Q: The target is a bacterial thioesterase domain-containing protein.

Target sequence: MTVPKTTPADQIAPGVTGLEQLQAMIAAGGRPPIGDTLEFSLTEAGDGWATFEGLPGRHAYNPIGTVHGGYAATLLDSACGCAAHSKLSAKQGYTTLELKVAYHRPLTDKTGPVRAEGKVVTFGRRAAFAEATIKDARGRIYATATSTLLVFER

Starting minibinder: MSDAVMQEILNFYRRFRRIQRDMRESGNFDEEKYAKKQDDAADEFVDFLKKNFGDDYLDQLLQ

Here is the predicted structure of the unmutated complex.
Amino acid sequence: MTVPKTTPADQIAPGVTGLEQLQAMIAAGGRPPIGDTLEFSLTEAGDGWATFEGLPGRHAYNPIGTVHGGYAATLLDSACGCAAHSKLSAKQGYTTLELKVAYHRPLTDKTGPVRAEGKVVTFGRRAAFAEATIKDARGRIYATATSTLLVFER
Amino acid sequence: MSDAVMQEILNFYRRFRRIQRDMRESGNFDEEKYAKKQDDAADEFVDFLKKNFGDDYLDQLLQ
């Protein structure tokens, strides 16, 4: 299913806050097109935080036998972005300026379910700083990210 | 985009990272203080982008 003409979060229903938009997305299944491709979903969101869940597997492998680092990066980017998204007023949008990912442990098809937990560290009128962590069910950390985002009004 | 403009964009990104590092290392997290420092840097960044790309500067960031 193709996504219609969309830009970042500013194409979501007018007149609602960013957190309200995220809650509606979760109620509808929490899976933007990239989540269908990589098999992960937005599952929870609150004021300044968001959680994605995924099941890493061979569908996302690199050629040398682990899950591609881009899978983790995409999941962390999504968690950071949605954490910031939850702080937006109805008149605001955002865009990511820089994402930095640190890899701690390889993901494989043996890892089992993971959670990417994103949170806003600071949220201002013009800029936001967010962090995210991927953990498995035992709490082991696989990757972390920091994100710098620009906040703007439409 | 000229090399000078690209280098200045990277300088702003380093400045944002420095603010974030300082916040983490302070041991005393003060959201309002560091949000203001980032906002001030972001205001300067937006002014720089407008000077170089005009009022449609967001088109350069949303690529």

A: All structures and outcomes here are computed predictions, with no experimental confirmation.

Q: What do the binder changes R21->D and Q38->G do in the first trial?

A: They are predicted to be beneficial, and the result becomes the baseline. Glycine in helix 2 gives up a hydrogen bond to target T122, while binder F16 and I19 now reach target F129. Removing the side chain may let the binder settle closer. Position 21 has no lasting target contact either way.

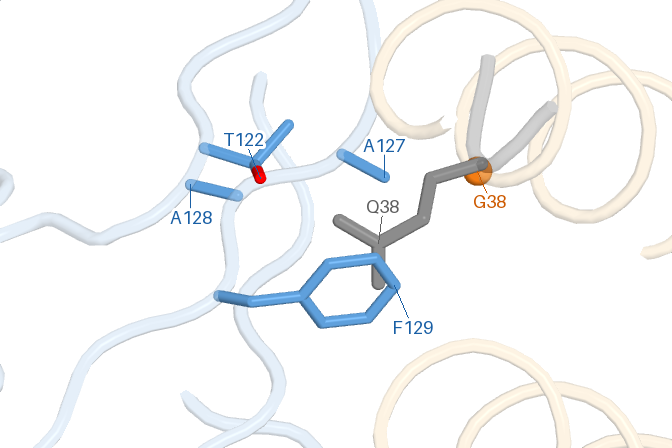
Q38->G, with the old side chain gray, the new residue orange, and target T122, A127 and F129 blue. These views use one predicted model apiece and draw its polar contacts as dashes; only those that persist from model to model count as bonds in the text.

Q: What about Y13->I, F45->L, L62->M and Q63->N?

A: This set is superior by the score and is carried forward. In the binder's tail, M62 rests against target T95 and F152, and N63 hydrogen-bonds with T95 and the T96 backbone. Binder I13 adds contact with target E98, while L45 only grazes L97. A better anchored tail may contribute, though no change is isolated.

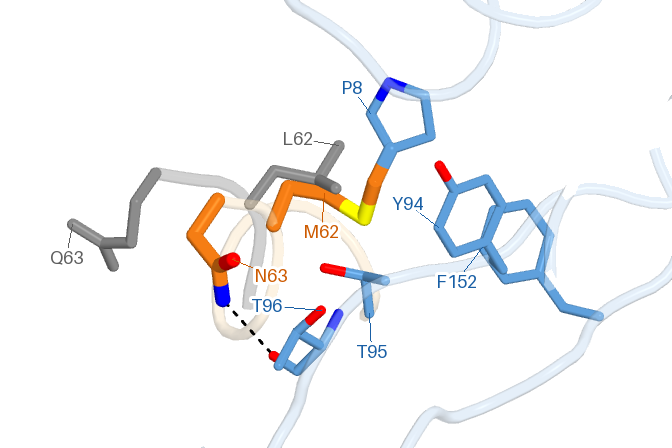
L62->M and Q63->N beside target T95, T96 and F152.

Q: How do Q7->R, L10->A, M23->A and N63->Q fare?

A: They are predicted to weaken binding, so the baseline stays. In helix 1, alanine cannot reach target V121 and F129 as methionine does, probably leaving that hydrophobic patch less covered. Binder Q63 also loses the bond to target T95. Positions 7 and 10 lie outside the interface.

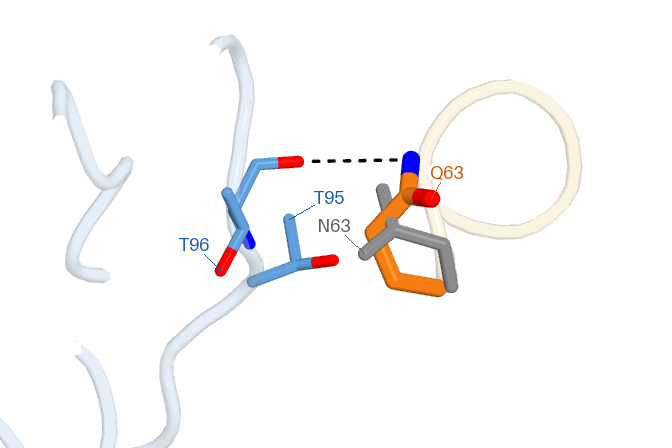
N63->Q with target T95 and T96.

Q: And F16->L with G27->P?

A: The pair is predicted to strengthen binding and joins the baseline. Leucine keeps phenylalanine's contacts with target F129 and T148 but leaves L97. Proline does not engage the target, yet may stiffen the binder's loop: nearby F29 now meets target T122, and binder R24 bonds to the target's A130 backbone.

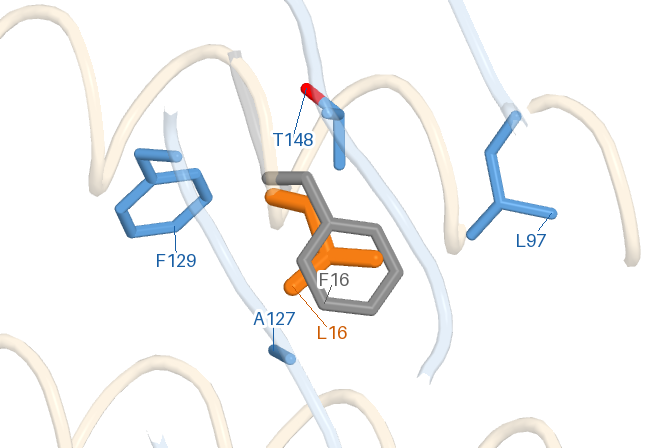
F16->L among target L97, F129 and T148.

Q: What follows from A35->N and L45->Y?

A: The effect is predicted to be neutral, and neither is kept. Tyrosine sits more fully against target L97, while asparagine, like alanine, only skims the region around target G124. Binder L16 and E31 lose contacts, which may offset any gain.

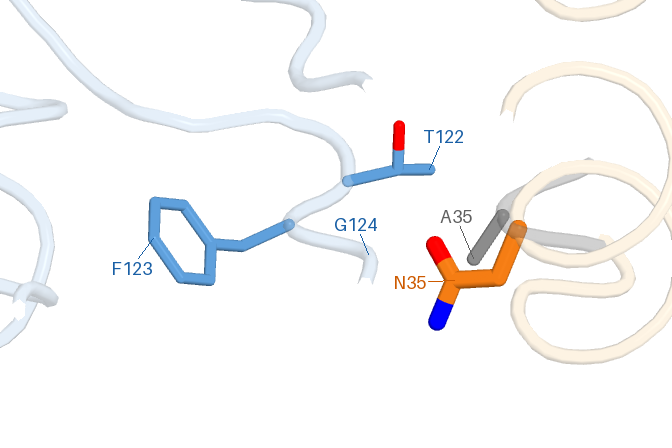
A35->N near target T122, F123 and G124.

Q: What happens with E31->K and A42->F?

A: They are predicted to be strongly deleterious. The binder cannot be placed reliably, so only the old contacts offer clues. Binder E31 lies against target T122, and A42 against R126, where a phenyl ring may not fit in place of a methyl group.

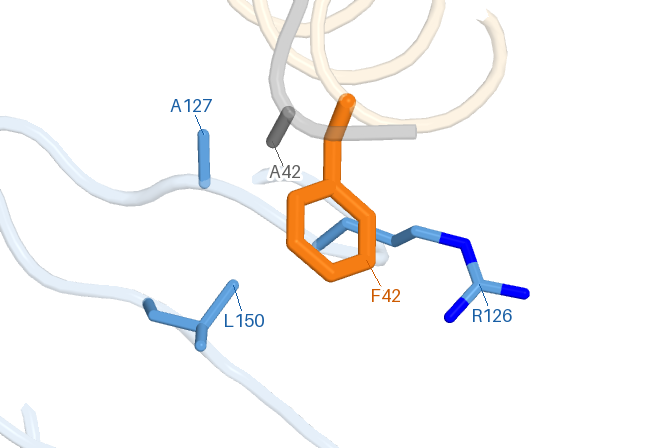
A42->F with target R126, A127 and L150.

Q: How about A42->D, D43->Y, M62->F and N63->Q?

A: This variant is far inferior by the score, and its placement is uncertain. Tyrosine removes the charge that binder D43 uses for salt bridges with target R125 and R126. That is a plausible cost, but crowding at 42 or a disturbed tail could also matter.

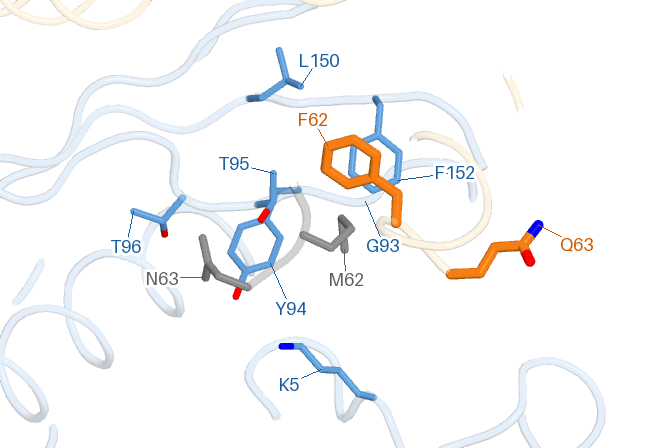
M62->F and N63->Q, overlaid on the earlier design's pose, near target T95, T96 and F152.

Q: What do R17->Y, M23->S, F29->N and L61->Q give?

A: Binding is predicted to weaken greatly. Tyrosine hydrogen-bonds to target K100 but forfeits arginine's salt bridge with E98. The other changes replace hydrophobic side chains with polar ones, losing their packing against target V121, T122, F129 and L97. The damage is probably shared.

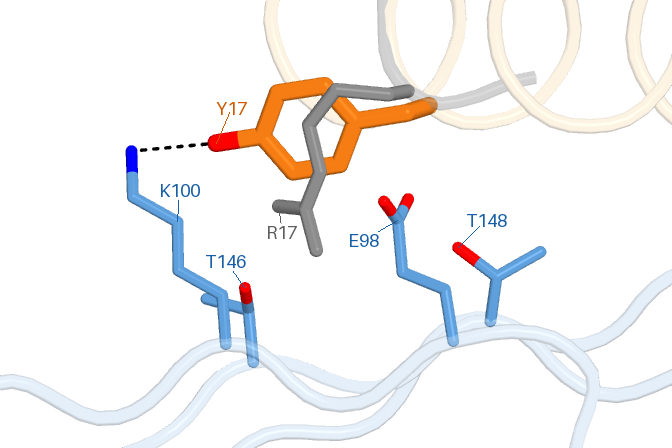
R17->Y beside target E98, K100 and T146.

Q: And Q20->S with N63->Q?

A: The prediction is strongly deleterious. Serine still touches target F129 but lacks glutamine's hydrogen bonds to T148 and the S147 backbone, presumably because it is too short. Binder R17 loses contacts too. The tail finds new ones, including target Y94, which apparently do not compensate.

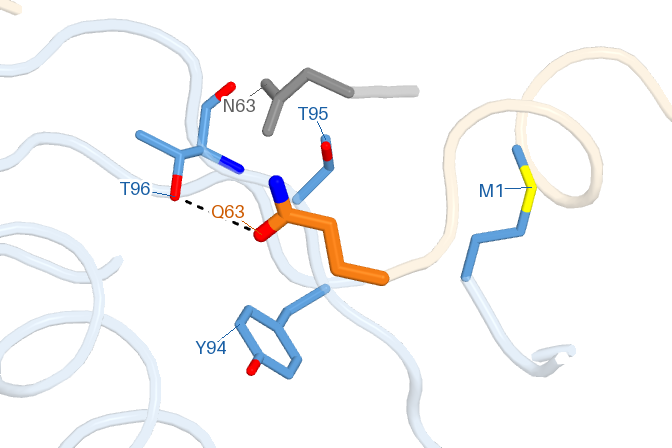
N63->Q near target Y94, T95 and T96, with the old binder overlaid on the new pose.

Q: What if D39->Q accompanies N63->Q?

A: That design is inferior by the score. Binder D39 hydrogen-bonds to the backbone of target R125, R126 and A127, whereas glutamine retains only the R125 bond. A compact carboxylate is well suited to a loop's backbone NH groups, which may explain the drop, although binder Q63 also disengages.

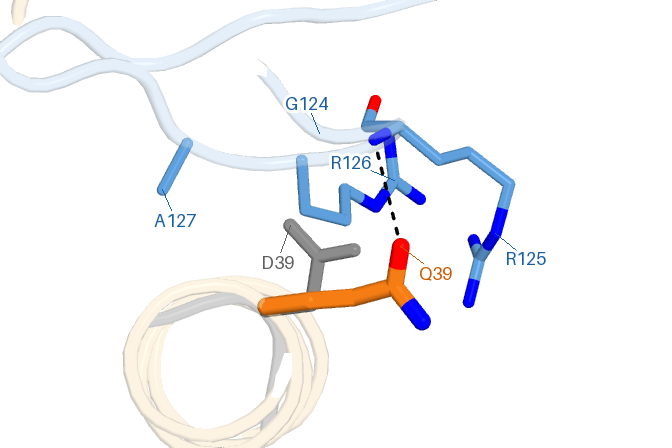
D39->Q at target G124, R125, R126 and A127.

Q: How does the trial of Q20->V and A42->T turn out?

A: It is predicted to weaken binding sharply, leaving no dependable complex. Valine's side chain cannot reproduce glutamine's hydrogen bonds, and threonine adds a branch where alanine meets target R126. Either could be responsible.

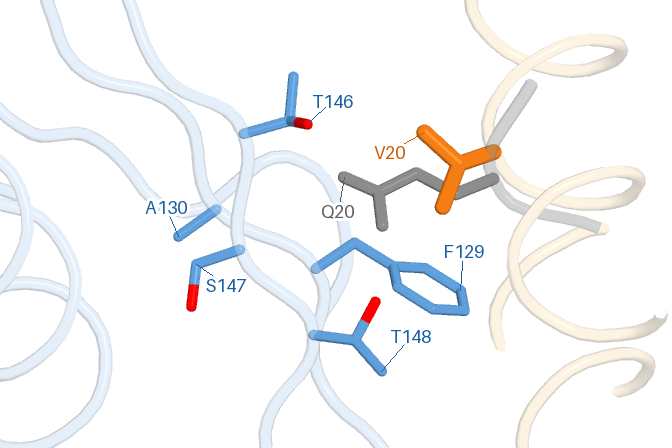
Q20->V with target F129, S147 and T148.

Q: What about R24->E and Y34->E?

A: Together they are predicted to be deleterious. Reversing the charge at binder position 24 removes the salt bridge to target E131 and the bond to the A130 backbone, and may introduce repulsion. Position 34 loses only a light touch on target F129.

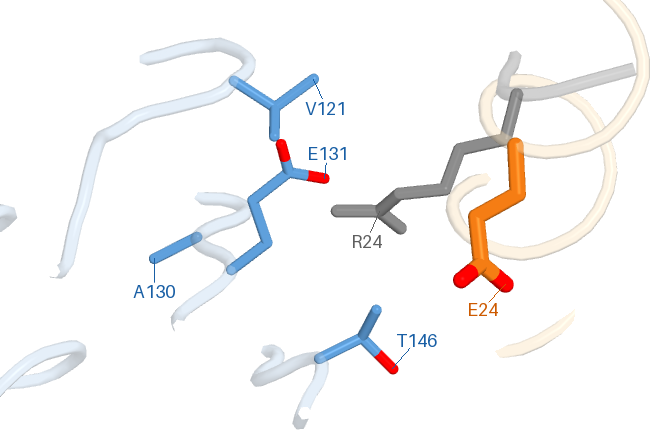
R24->E near target A130, E131 and T146.

Q: What comes of M23->Y, E31->V, V46->E and L58->D?

A: The score rates them far inferior, and no binding arrangement is trustworthy. In the baseline, binder V46 and L58 cover target L150 and F152, so acids there would face hydrophobic surface, where burying charge is costly. Tyrosine may also fit target V121 and F129 less readily than flexible methionine.

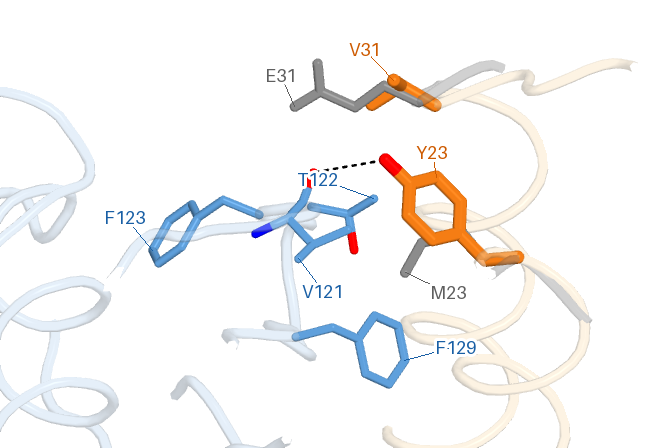
M23->Y and E31->V beside target V121, T122 and F129.

Q: And M23->A, F29->W, A35->K and N63->Q?

A: Weaker binding is predicted. Alanine again vacates target V121 and F129, and tryptophan only brushes V121 and T122, where phenylalanine sits snugly. Lysine gains contact along target T122 to G124, seemingly too little to make up the difference.

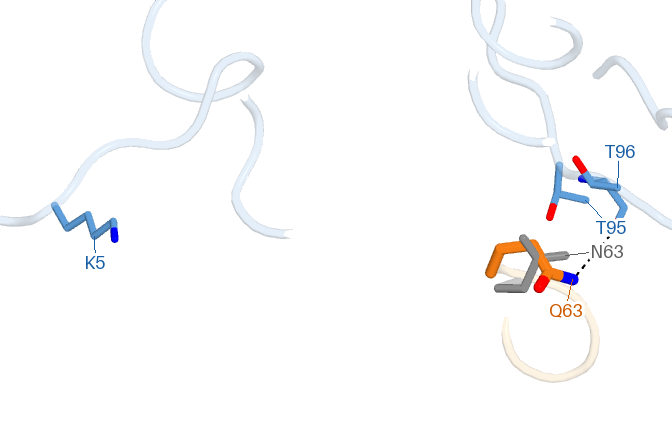
N63->Q with target K5, T95 and T96.

Q: How do L16->V and G38->W compare with the baseline?

A: They are far inferior by the score, with the binder's position unresolved. Binder G38 lies close to target A127 and F129, so tryptophan could wedge the surfaces apart. Shorter valine may also miss leucine's contacts with target F129 and T148.

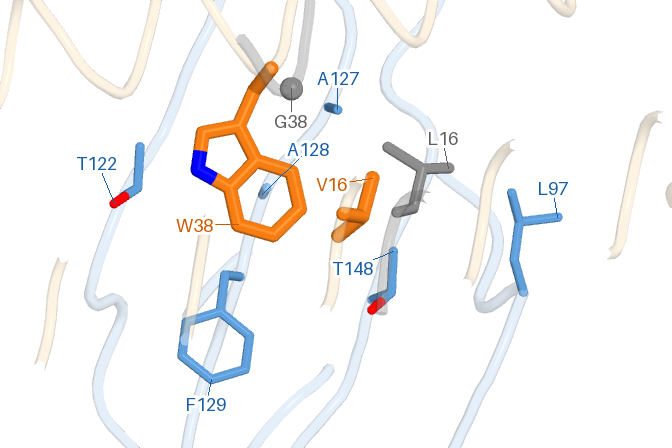
G38->W and L16->V among target A127, F129 and T148.

Q: What is the effect of Q20->N, A42->V, D43->T and Y57->W?

A: A large weakening of binding is predicted, without a reliable structure to interpret. The set shortens the amide that reaches target S147 and T148, adds bulk beside R126, and removes an acidic partner of R125 and R126. These possible costs cannot be separated.

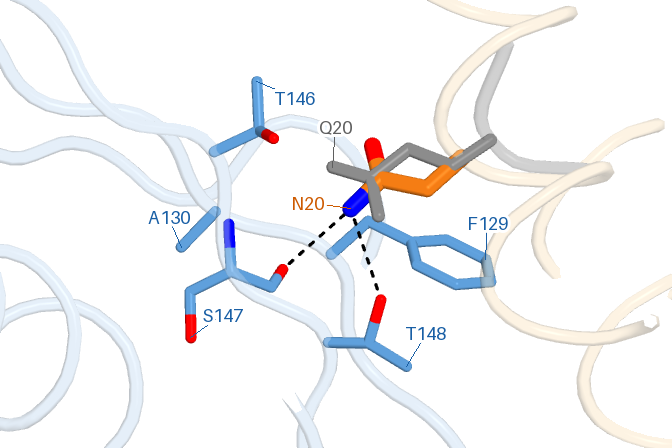
Q20->N near target F129, S147 and T148.

Q: What about Y34->R with A42->E?

A: This pair is predicted to be highly deleterious, and the docking is uncertain. Glutamate might seem a natural partner for target R126, but every larger residue tried at 42 accompanies a large drop. That suggests limited room, though other changes are always present, here an arginine replacing a tyrosine near target T122 and F129.

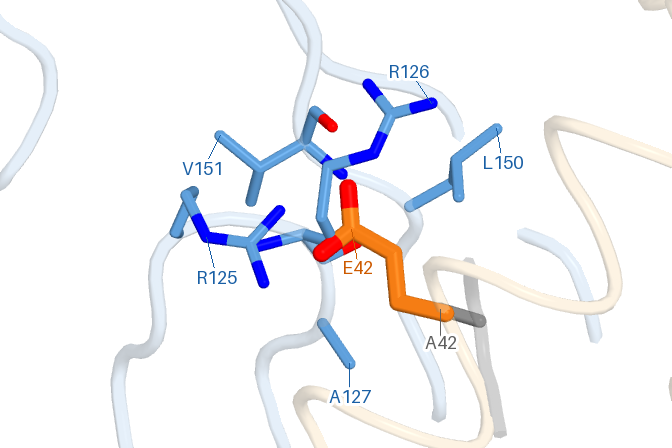
A42->E, overlaid on the earlier design's pose, with target R125, R126 and L150.

Q: How do R17->G, Q20->H, M62->L and N63->Q do?

A: By the score, they are inferior. Histidine preserves the hydrogen bonds to target S147 and T148, so the cost may lie elsewhere: glycine loses the salt bridge to target E98, leucine leaves F152, and binder Q63 detaches. A new salt bridge from binder D21 to target K100 does not rescue the set.

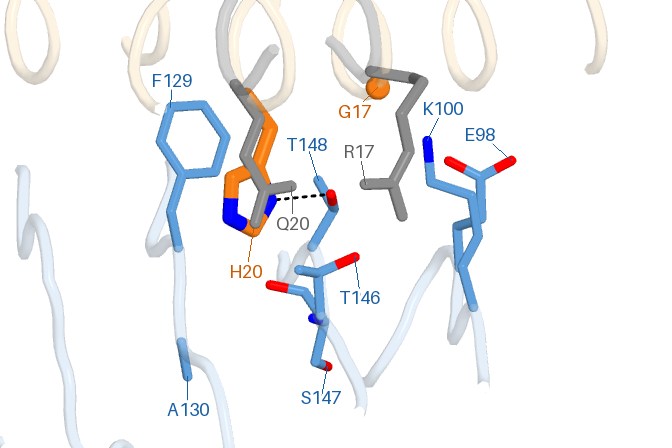
Q20->H and R17->G beside target E98, K100, S147 and T148.

Q: And G38->A with D39->K?

A: They are predicted to be deleterious. Alanine gains packing against target F129, but lysine loses aspartate's backbone bonds and brings positive charge near target R125, probably an unfavorable pairing. Binder D43 also loses its salt bridge to that arginine.

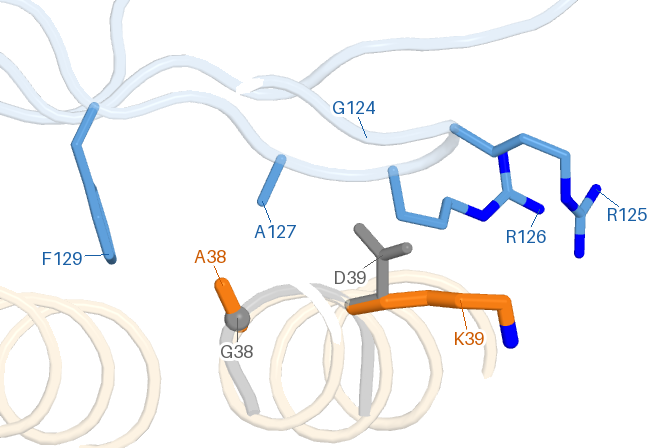
D39->K and G38->A at target R125, R126 and F129.

Q: Which design is best overall?

A: It carries Y13->I, F16->L, R21->D, G27->P, Q38->G, F45->L, L62->M and Q63->N. It is far superior to the start by the score, with a confidently predicted interface.

Final sequence: MSDAVMQEILNFIRRLRRIQDDMRESPNFDEEKYAKKGDDAADELVDFLKKNFGDDYLDQLMN

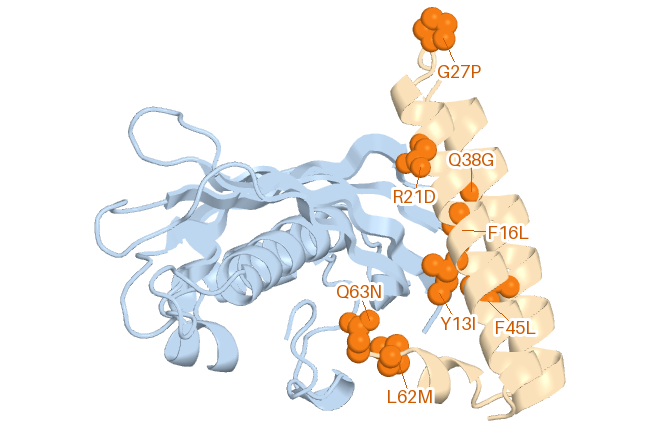
The final complex, with the target pale blue, the binder pale orange, and side chains that differ from the start as orange spheres.

Q: What does this target want from a binder?

A: The predictions favor hydrophobic cover across its strands. Binder L16, I19, M23 and F29 occupy the patch around target V121 and F129. Binder I13 and L61 cover target L97, while binder V46, L58 and M62 cover target L150 and F152.

They also favor matched polar groups: binder R17 and R24 opposite target E98 and E131, binder D39 against the backbone of the target's arginine-bearing loop, and binder D43 pairing with those arginines. Binder position 20 appears to need a hydrogen-bonding side chain long enough to reach target S147 and T148, as glutamine is, and N63 ties the tail to target T95 and T96.

Small residues are favored at binder positions 38 and 42. The things to avoid, inferred from changes made in combination, are bulk at those sites, shortened or polar replacements on the hydrophobic patches, and removing or reversing the matched charges.